# Side-chain chemistry at a nanobody–peptidase interface

A surface that mixes hydrophobic side chains with charges and exposed backbone poses a double problem: a binder must cover the nonpolar parts while leaving the polar groups with hydrogen-bond partners. Here that surface belongs to a peptidase A2 domain-containing protein from Bacteroidota, and the binder is a nanobody. All structures and binding outcomes are computed, not measured.

Target sequence: MAKIPVELIELEHHNYHLLVQGKFEDGEKGYWIIDTGASKTVFDKKLEQYYTLVEPASDEEYQSAGISEGMVETGVGELQAMAFGKLKIKAQKVALINLEHVNEIYRKYRDVRICGLLGSDLLKKYQCVIDYKYETISFSRPRK

Starting nanobody: EVQLVESGGGLVQAGGSLRLSCVASGITISDSIMAWYRQPPGNERDWVATIFNSALFYADSVKGRFTVSRDNAKNTLYLQMNSLEPEDTATYYCWDYNRDIWGQGTLVTVSS

The predicted pose of the binder on its target:
């Protein structure tokens, strides 16, 4: 189990976002929006150094990976393994979306780079616990 | 054919409310970054609100009064506008950022 801080930020009155910092294999860091309402984890399409593009093969392959029709149109990538605190998240498929619009909005509030959005697929797989009292998120090894 | 069609605009008195709808066809918007923009008469198009999954973003001028939402089953984006002011008068457009597709707009007129 790894327990790491989240950053609770207020973008405008009463609009709170939770961010968690992850670290890539090259040592660079990126901020992730935690989103329990998202079914699929999303990564910034512009950060090409951290993923390999997944070529569409069949509808069955996309369905088995939990990939929607909208994600097919925007792209799918195999995100490299990365760390959240001491816990290493294995390489996995993610939806690719250009996040420039989101980052333009964020720059008005914080000097951070949003690299993606952590969805329920990853949060459930790693048995995450989001703790608003202590402003932490915990990750645990996947269940067998 | 891919389309975004806004509706729900009209004439309303200051302090009133309206709900705008943007129905998407030919595409699925559930995983897209979707936004509302508005163009006041004689002015440039201004950003209003953005939804990215459950993450919401609002312009300072509308925070606390407007709410953006999405109904994935109906493939529809909404803008709930409360406590309307005359300066909210504009043509409102929805935008699919991922596909760079705009609707044709719906006019909102707020009278004092």
């Amino acid at each position: 189990m790894a327990k790491i801080p989240v950053e609770l930020i207020e973008l405008e009155h009463h609009n709170y976002h939770l961010l968690v910092q992850g670290k890539f294999e090259d040592g660079e860091k990126g901020y992730w929006i935690i989103d329990t309402g998202a079914s699929k984890t999303v990564f910034d399409k512009k950060l090409e150094q951290y993923y390999t593009l997944v070529e569409p093969a069949s509808d069955e392959e996309y369905q088995s990976a939990g990939i929607s029709e909208g994600m097919v149109e925007t792209g799918v990538g195999e995100l490299q393994a990365m760390a959240f605190g001491k816990l290493k998240i294995k390489a996995q498929k993610v939806a690719l979306i250009n996040l420039e619009h989101v980052n333009e909005i964020y720059r008005k509030y914080r000097d951070v780079r949003i690299c993606g959005l952590l969805g329920s697929d990853l949060l459930k797989k790693y048995q995450c616990v989001i703790d608003y009292k202590y402003e932490t998120i915990s990750f645990s090894r996947p269940r067998k | 054919e891919v389309q975004l069609v806004e509706s729900g605009g009209g004439l309303v008195q200051a302090g009133g409310s309206l709900r705008l709808s943007c129905v998407a066809s030919g595409i699925t918007i559930s995983d897209s970054i979707m936004a509302w923009y508005r163009q006041p008469p004689g002015n440039e198009r201004d950003w209003v609100a953005t939804i990215f999954n459950s993450a919401l973003f609002y312009a300072d001028s509308v925070k606390g009064r407007f709410t953006v939402s999405r109904d994935n089953a109906k493939n529809t984006l909404y803008l709930q506008m409360n406590s309307l002011e005359p300066e909210d008068t504009a043509t409102y457009y929805c935008w699919d950022y991922n596909r760079d597709i705009w609707g044709q707009g719906t006019l909102v007129t707020v009278s004092s």

Numbering is sequential along each chain and follows no antibody scheme. Each trial modifies the working design, the best one so far.

## Trial 1

In p.Ser54Asp/p.Phe57Tyr/p.Tyr97His/p.Arg99Ser, the outgoing serine hydrogen-bonds to target Asp35, and the phenylalanine lies among target Leu11, His17, Ile105 and Tyr106. The tyrosine meets target Asn98 and His101, and the arginine pairs with target Glu73. Predicted binding is greatly weakened relative to the start.

No reliable arrangement emerges. Repulsion between the new aspartate and target Asp35 is one possible cause.

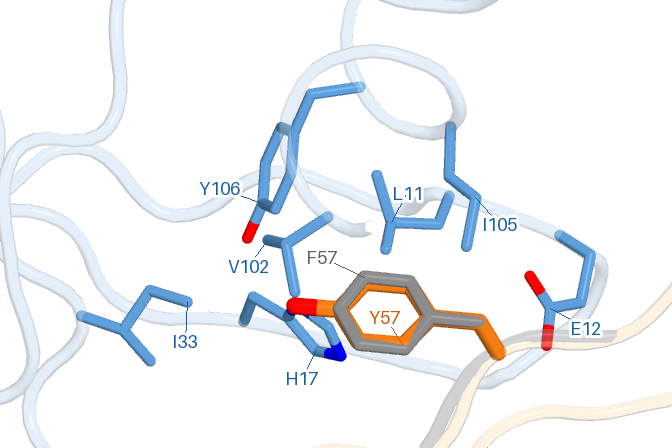
p.Phe57Tyr overlaid on the earlier pose, with the old side chain gray, the new one orange and target residues including Leu11, His17 and Tyr106 blue. Only one of the repeated predictions is pictured each time, with dashes for its possible hydrogen bonds; the text goes by what most predictions agree on, which may be fewer bonds.

## Trial 2

Before p.Ser32Phe/p.Ile33Leu/p.Tyr97Asn/p.Arg99Asn, binder Ser32 has no steady partner, Ile33 touches target Ile97, Tyr97 meets target Asn98 and His101, and Arg99 pairs with target Glu73. The predicted direction of binding is upward, and the variant becomes the working design.

Phe32 reaches target Gly70, Leu33 meets target Val102, and Asn97 hydrogen-bonds to the backbone of target Asn98. Binder Tyr37, Trp47 and Trp95 gain contact with target His101. Together these gains may outweigh the lost salt bridge.

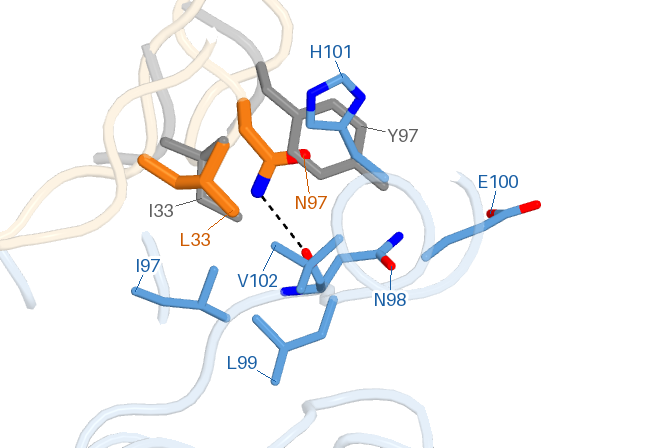
p.Ile33Leu/p.Tyr97Asn beside target Ile97, Asn98, His101 and Val102.

## Trial 3

The pair p.Thr28Leu/p.Phe52Leu replaces a threonine without steady contacts and a ring lying against target Ile33, Val42, Leu99, Val102 and Leu117. If it is applied, binding is predicted to go up, so both substitutions are kept.

Leu52 retains only target Leu117, but CDR1 gains ground: Leu28 meets target Met71, Phe32 meets target Glu73, and Gly26 and Ile27 engage target Val72 through a backbone hydrogen bond and packing, respectively. Holding this target loop plausibly compensates for the smaller side chain at 52.

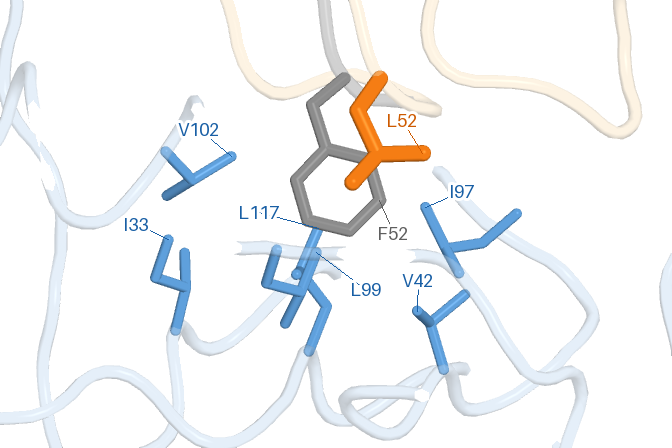
p.Phe52Leu among target Ile33, Val42, Leu99, Val102 and Leu117.

## Trial 4

With p.Leu28Trp/p.Leu52Trp, the leucines touching target Met71 and Leu117 become bulky aromatics. Modelled binding is much weaker than for the working design.

Trp52 reaches target His17, Ile33, Val102 and Leu117, but Trp28 only grazes target Glu69 and Gly70. The binder shifts, and its Gly26 and Ile27 release target Val72. The added bulk may prevent both regions from seating together.

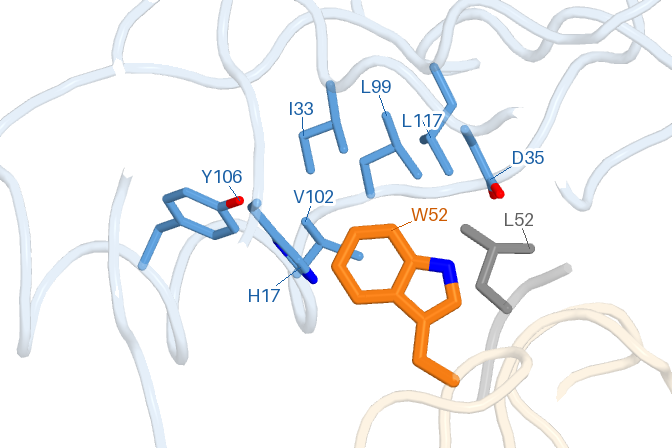
p.Leu52Trp among target His17, Ile33, Val102 and Leu117.

## Trial 5

In p.Ala35Asn/p.Tyr58Lys, the original alanine brushes target His101, while the tyrosine rests against target Glu12 and forms a backbone hydrogen bond with it. Predicted binding moves downward.

Lys58 preserves those contacts, and Asn35 hydrogen-bonds to target His101. However, binder Leu33 and Trp95 lose that histidine, and Asn97 loses its bond to target Asn98. The new hydrogen bond may cost more in surrounding contacts than it returns.

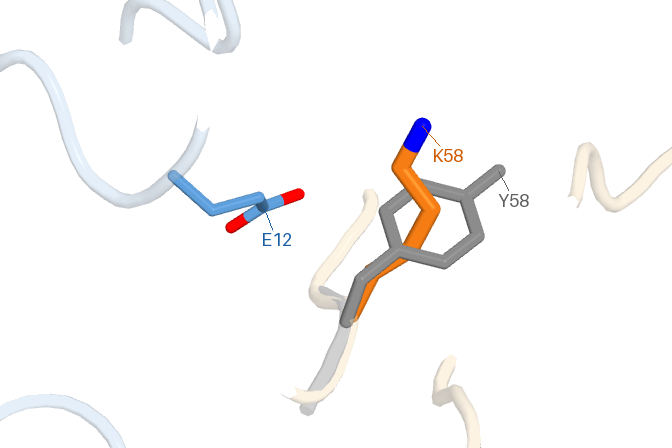
p.Tyr58Lys beside target Glu12.

## Trial 6

The pair p.Phe57Asp/p.Tyr58Phe alters the ring nestled among target Leu11, His17, Val102, Ile105 and Tyr106, and its neighbour on target Glu12. With these substitutions, binding is expected to fall sharply.

The binder cannot be placed with confidence. Burying a carboxylate in a largely nonpolar pocket seems a likelier cause than removing the tyrosine hydroxyl.

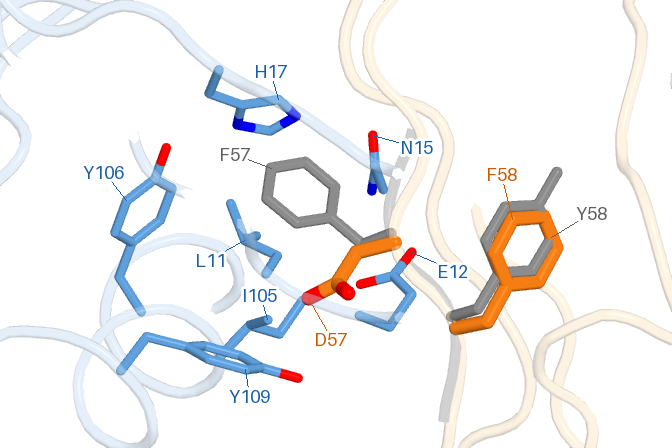
p.Phe57Asp/p.Tyr58Phe overlaid on the earlier pose, near target Leu11, Glu12, His17 and Tyr106.

## Trial 7

Both asparagines replaced in p.Asn97His/p.Asn98Asp hydrogen-bond to the backbone of target Asn98; binder Asn98 also engages target Leu96 and Ile97. Predicted binding is essentially unchanged, and the working design stands.

Both new residues keep the bond to target Asn98. His97 adds packing against target Asn98 and His101, and Asp98 forms a salt bridge with target Lys45. Desolvation and the lost bond to target Leu96 may offset these gains.

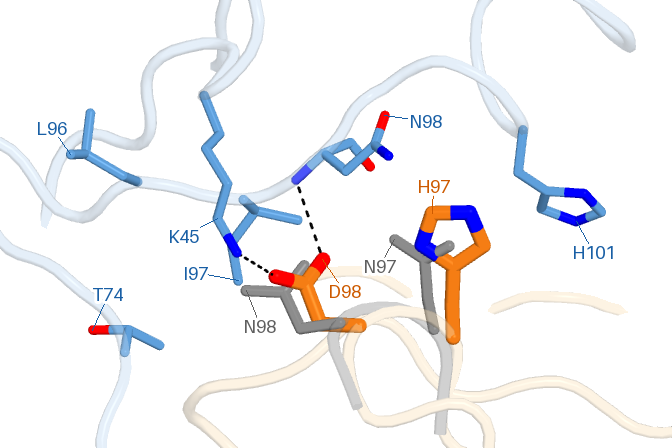
p.Asn97His/p.Asn98Asp near target Lys45, Ile97, Asn98 and His101.

## Trial 8

In p.Gly26Ile/p.Ser54Arg, the outgoing glycine bonds backbone to backbone with target Val72, and the serine hydrogen-bonds to target Asp35. The computed direction of binding is steeply downward.

Ile26 has no steady partner, Arg54 merely skims target Gly37, and neighbouring contacts with target Met71 and Val72 disappear. Isoleucine may disfavor a backbone shape open to glycine, while arginine is probably too long to replace serine's bond.

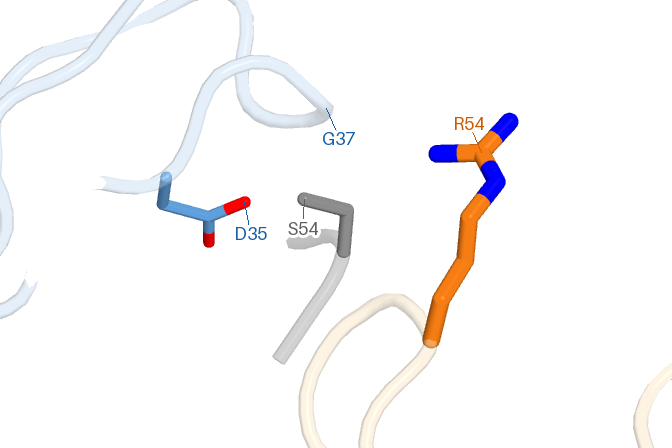
p.Ser54Arg beside target Asp35 and Gly37.

## Trial 9

The set p.Ile27Leu/p.Leu52Met/p.Phe57Tyr/p.Tyr58Met changes residues that touch, respectively, target Val72, Leu117, the pocket around Ile105, and Glu12. If it is applied, predicted binding drops steeply.

Met52 adds target Val102 while Tyr57 loses it, and Met58 stays against target Glu12 without the backbone bond. Leu27 has no lasting contact, and the hold on target Met71 and Val72 is lost. Even conservative changes can apparently combine to disturb the fit.

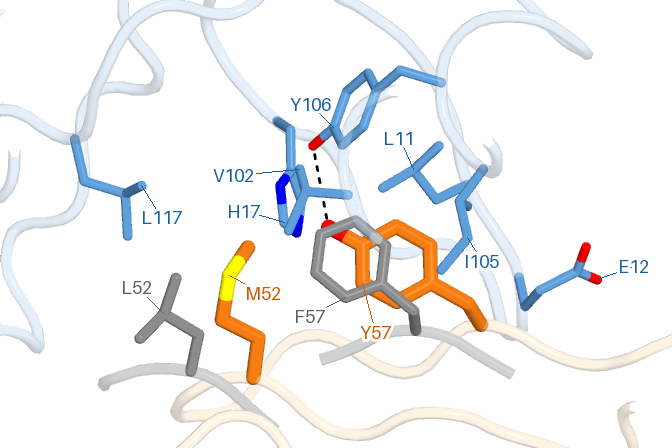
p.Leu52Met/p.Phe57Tyr among target His17, Val102, Ile105 and Leu117.

## Trial 10

The pair p.Leu52Ser/p.Trp95Phe shrinks the side chains covering target Leu117 and His101. The prediction is for greatly weakened binding relative to the working design.

No dependable complex results. Reduced nonpolar coverage is a reasonable explanation, though neither substitution is tested alone.

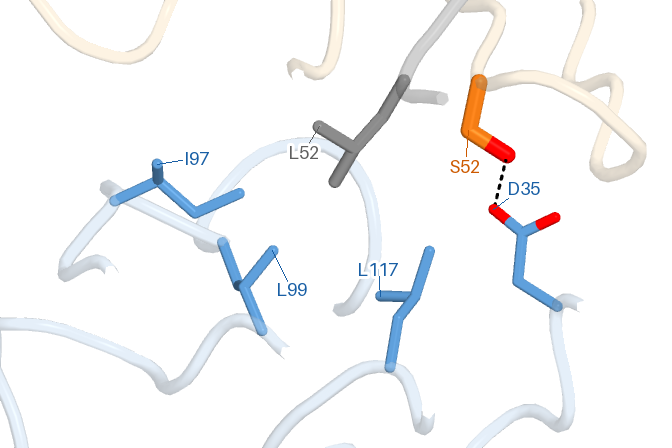
p.Leu52Ser near target Asp35, Ile97, Leu99 and Leu117.

## Trial 11

Before p.Leu33Asn/p.Phe57Arg, the leucine lies against target Ile97 and His101, and the phenylalanine fills the pocket around target Ile105. Modelled binding heads sharply downward.

The binder's placement is uncertain. Both replacements are strongly hydrated and probably costly to bury against these surfaces.

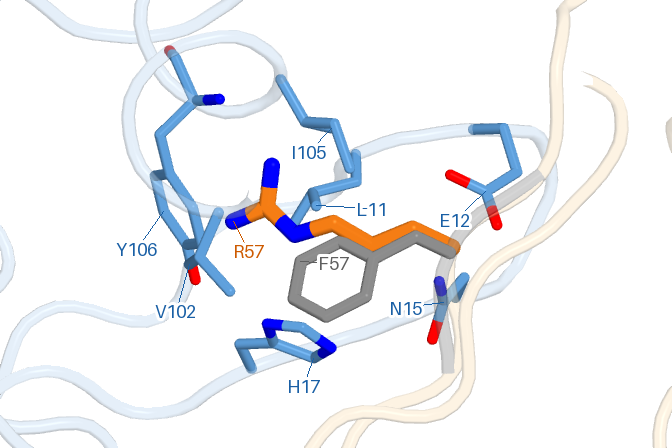
p.Phe57Arg overlaid on the earlier pose, among target Leu11, His17, Ile105 and Tyr106.

## Trial 12

The pair p.Ser54Glu/p.Phe57Ile replaces the serine bonded to target Asp35 and the ring spanning target Leu11, His17, Val102, Ile105 and Tyr106. Once it is applied, binding is predicted to go far down.

Glu54 only brushes target Asn15, and Ile57 keeps just target Ile105. The binder shifts and loses contacts with target Met71 and Val72. Charge repulsion and an underfilled pocket could both contribute.

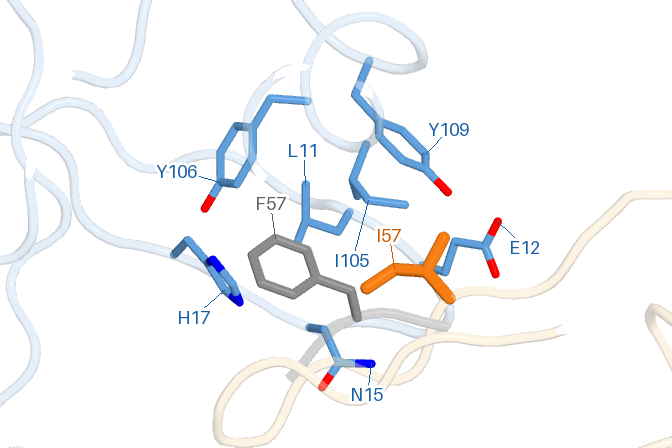
p.Phe57Ile near target Leu11, His17, Ile105 and Tyr106.

## Trial 13

In p.Ala35Asn/p.Asn97Asp, the original alanine lightly touches target His101, and the original asparagine bonds to the backbone of target Asn98. Computed binding is weakened relative to the working design.

Both new residues make only glancing contact. Binder Leu33 and Trp95 lose target His101, as in trial 5, suggesting that Asn35 disturbs this cluster. The Asp97 carboxylate also cannot donate a hydrogen bond as an amide can.

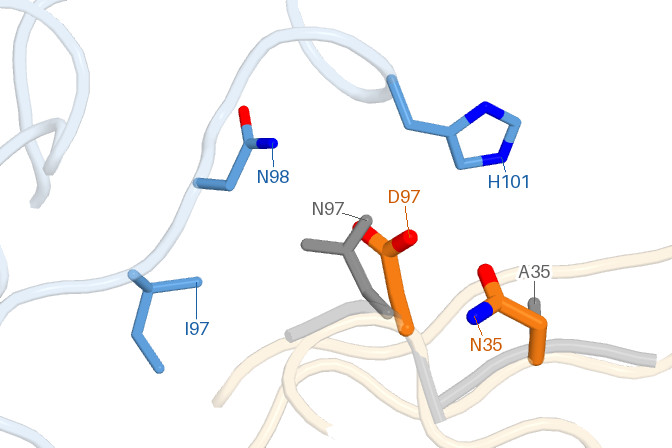
p.Ala35Asn/p.Asn97Asp beside target Ile97, Asn98 and His101.

## Trial 14

Before p.Asn53Lys/p.Asn98Glu, binder Asn53 bonds to target Asp35 and touches target Ala38, while binder Asn98 engages target Leu96, Ile97 and Asn98. Predicted binding moves upward, and both substitutions are kept.

Lys53 lies against target Ala38, Val42 and Leu117, probably using its aliphatic stem. Glu98 packs and forms a salt bridge with target Lys45, retaining the bond to target Asn98. A similar bridge accompanies no net gain in trial 7, so the added packing may matter.

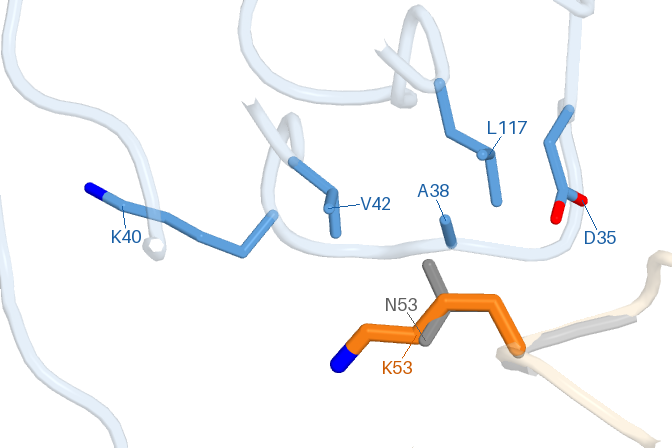
p.Asn53Lys among target Asp35, Ala38, Val42 and Leu117.

## Trial 15

The set p.Asp31Ser/p.Phe57Tyr/p.Tyr58Asp/p.Asn97Tyr replaces an aspartate grazing target Thr74 and Ile97, the pocket phenylalanine, and partners of target Glu12 and Asn98. If it is applied, binding is expected to fall far below that of the working design.

No trustworthy geometry is available to explain this. Asp58 might repel target Glu12, and the Tyr57 hydroxyl might suit the pocket poorly.

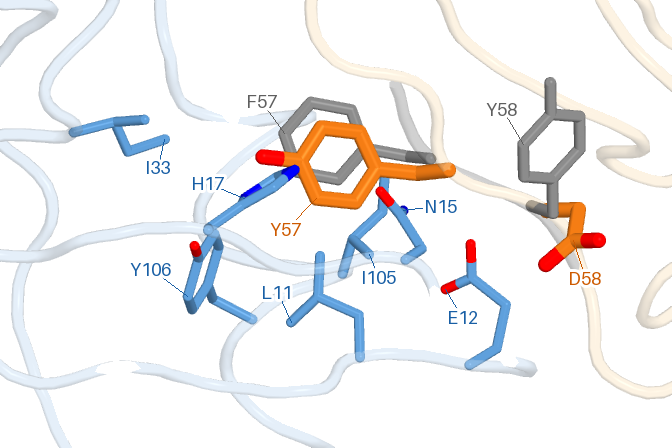
p.Phe57Tyr/p.Tyr58Asp overlaid on the earlier pose, near target Leu11, Glu12, His17 and Tyr106.

## The final design and what the target favors

The best design comes from trial 14 and also carries the substitutions of trials 2 and 3. Its interface is confidently modelled, and its predicted binding is far better than that of the start.

Final sequence: EVQLVESGGGLVQAGGSLRLSCVASGILISDFLMAWYRQPPGNERDWVATILKSALFYADSVKGRFTVSRDNAKNTLYLQMNSLEPEDTATYYCWDNENDIWGQGTLVTVSS

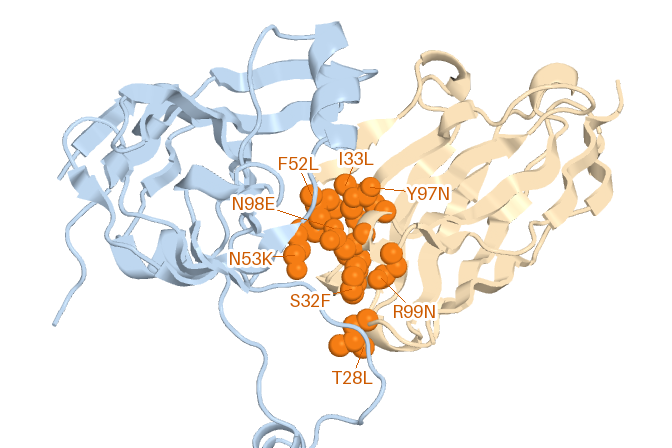
The final complex, with the target pale blue, the binder pale orange and side chains that differ from the start as orange spheres.

In CDR2, the predictions favor Phe57 in the pocket around target Ile105, a small hydrogen-bonding Ser54 at target Asp35, and backbone bonds from Leu56 and Tyr58 to target Asn15, His17 and Glu12. Every variant altering 54 or 57 fares far worse, although always alongside other substitutions. A medium-sized nonpolar Leu52 and a long Lys53 suit the patch around target Leu117.

Elsewhere, they favor binder Gly26 with hydrophobic Ile27, Leu28 and Phe32 along the target loop from Met71 to Thr74. Binder Leu33, Trp47, Thr50 and Trp95 surround target His101, with a small alanine at 35. In CDR3, a hydrogen-bond donor at 97 suits the backbone of target Asn98, and glutamate at 98 suits target Lys45.

The predictions disfavor variants with charge at binder 54 or 57, tryptophan or serine at 52, or asparagine at 35, as well as those that gain local contacts while giving up the hold on target Met71 and Val72.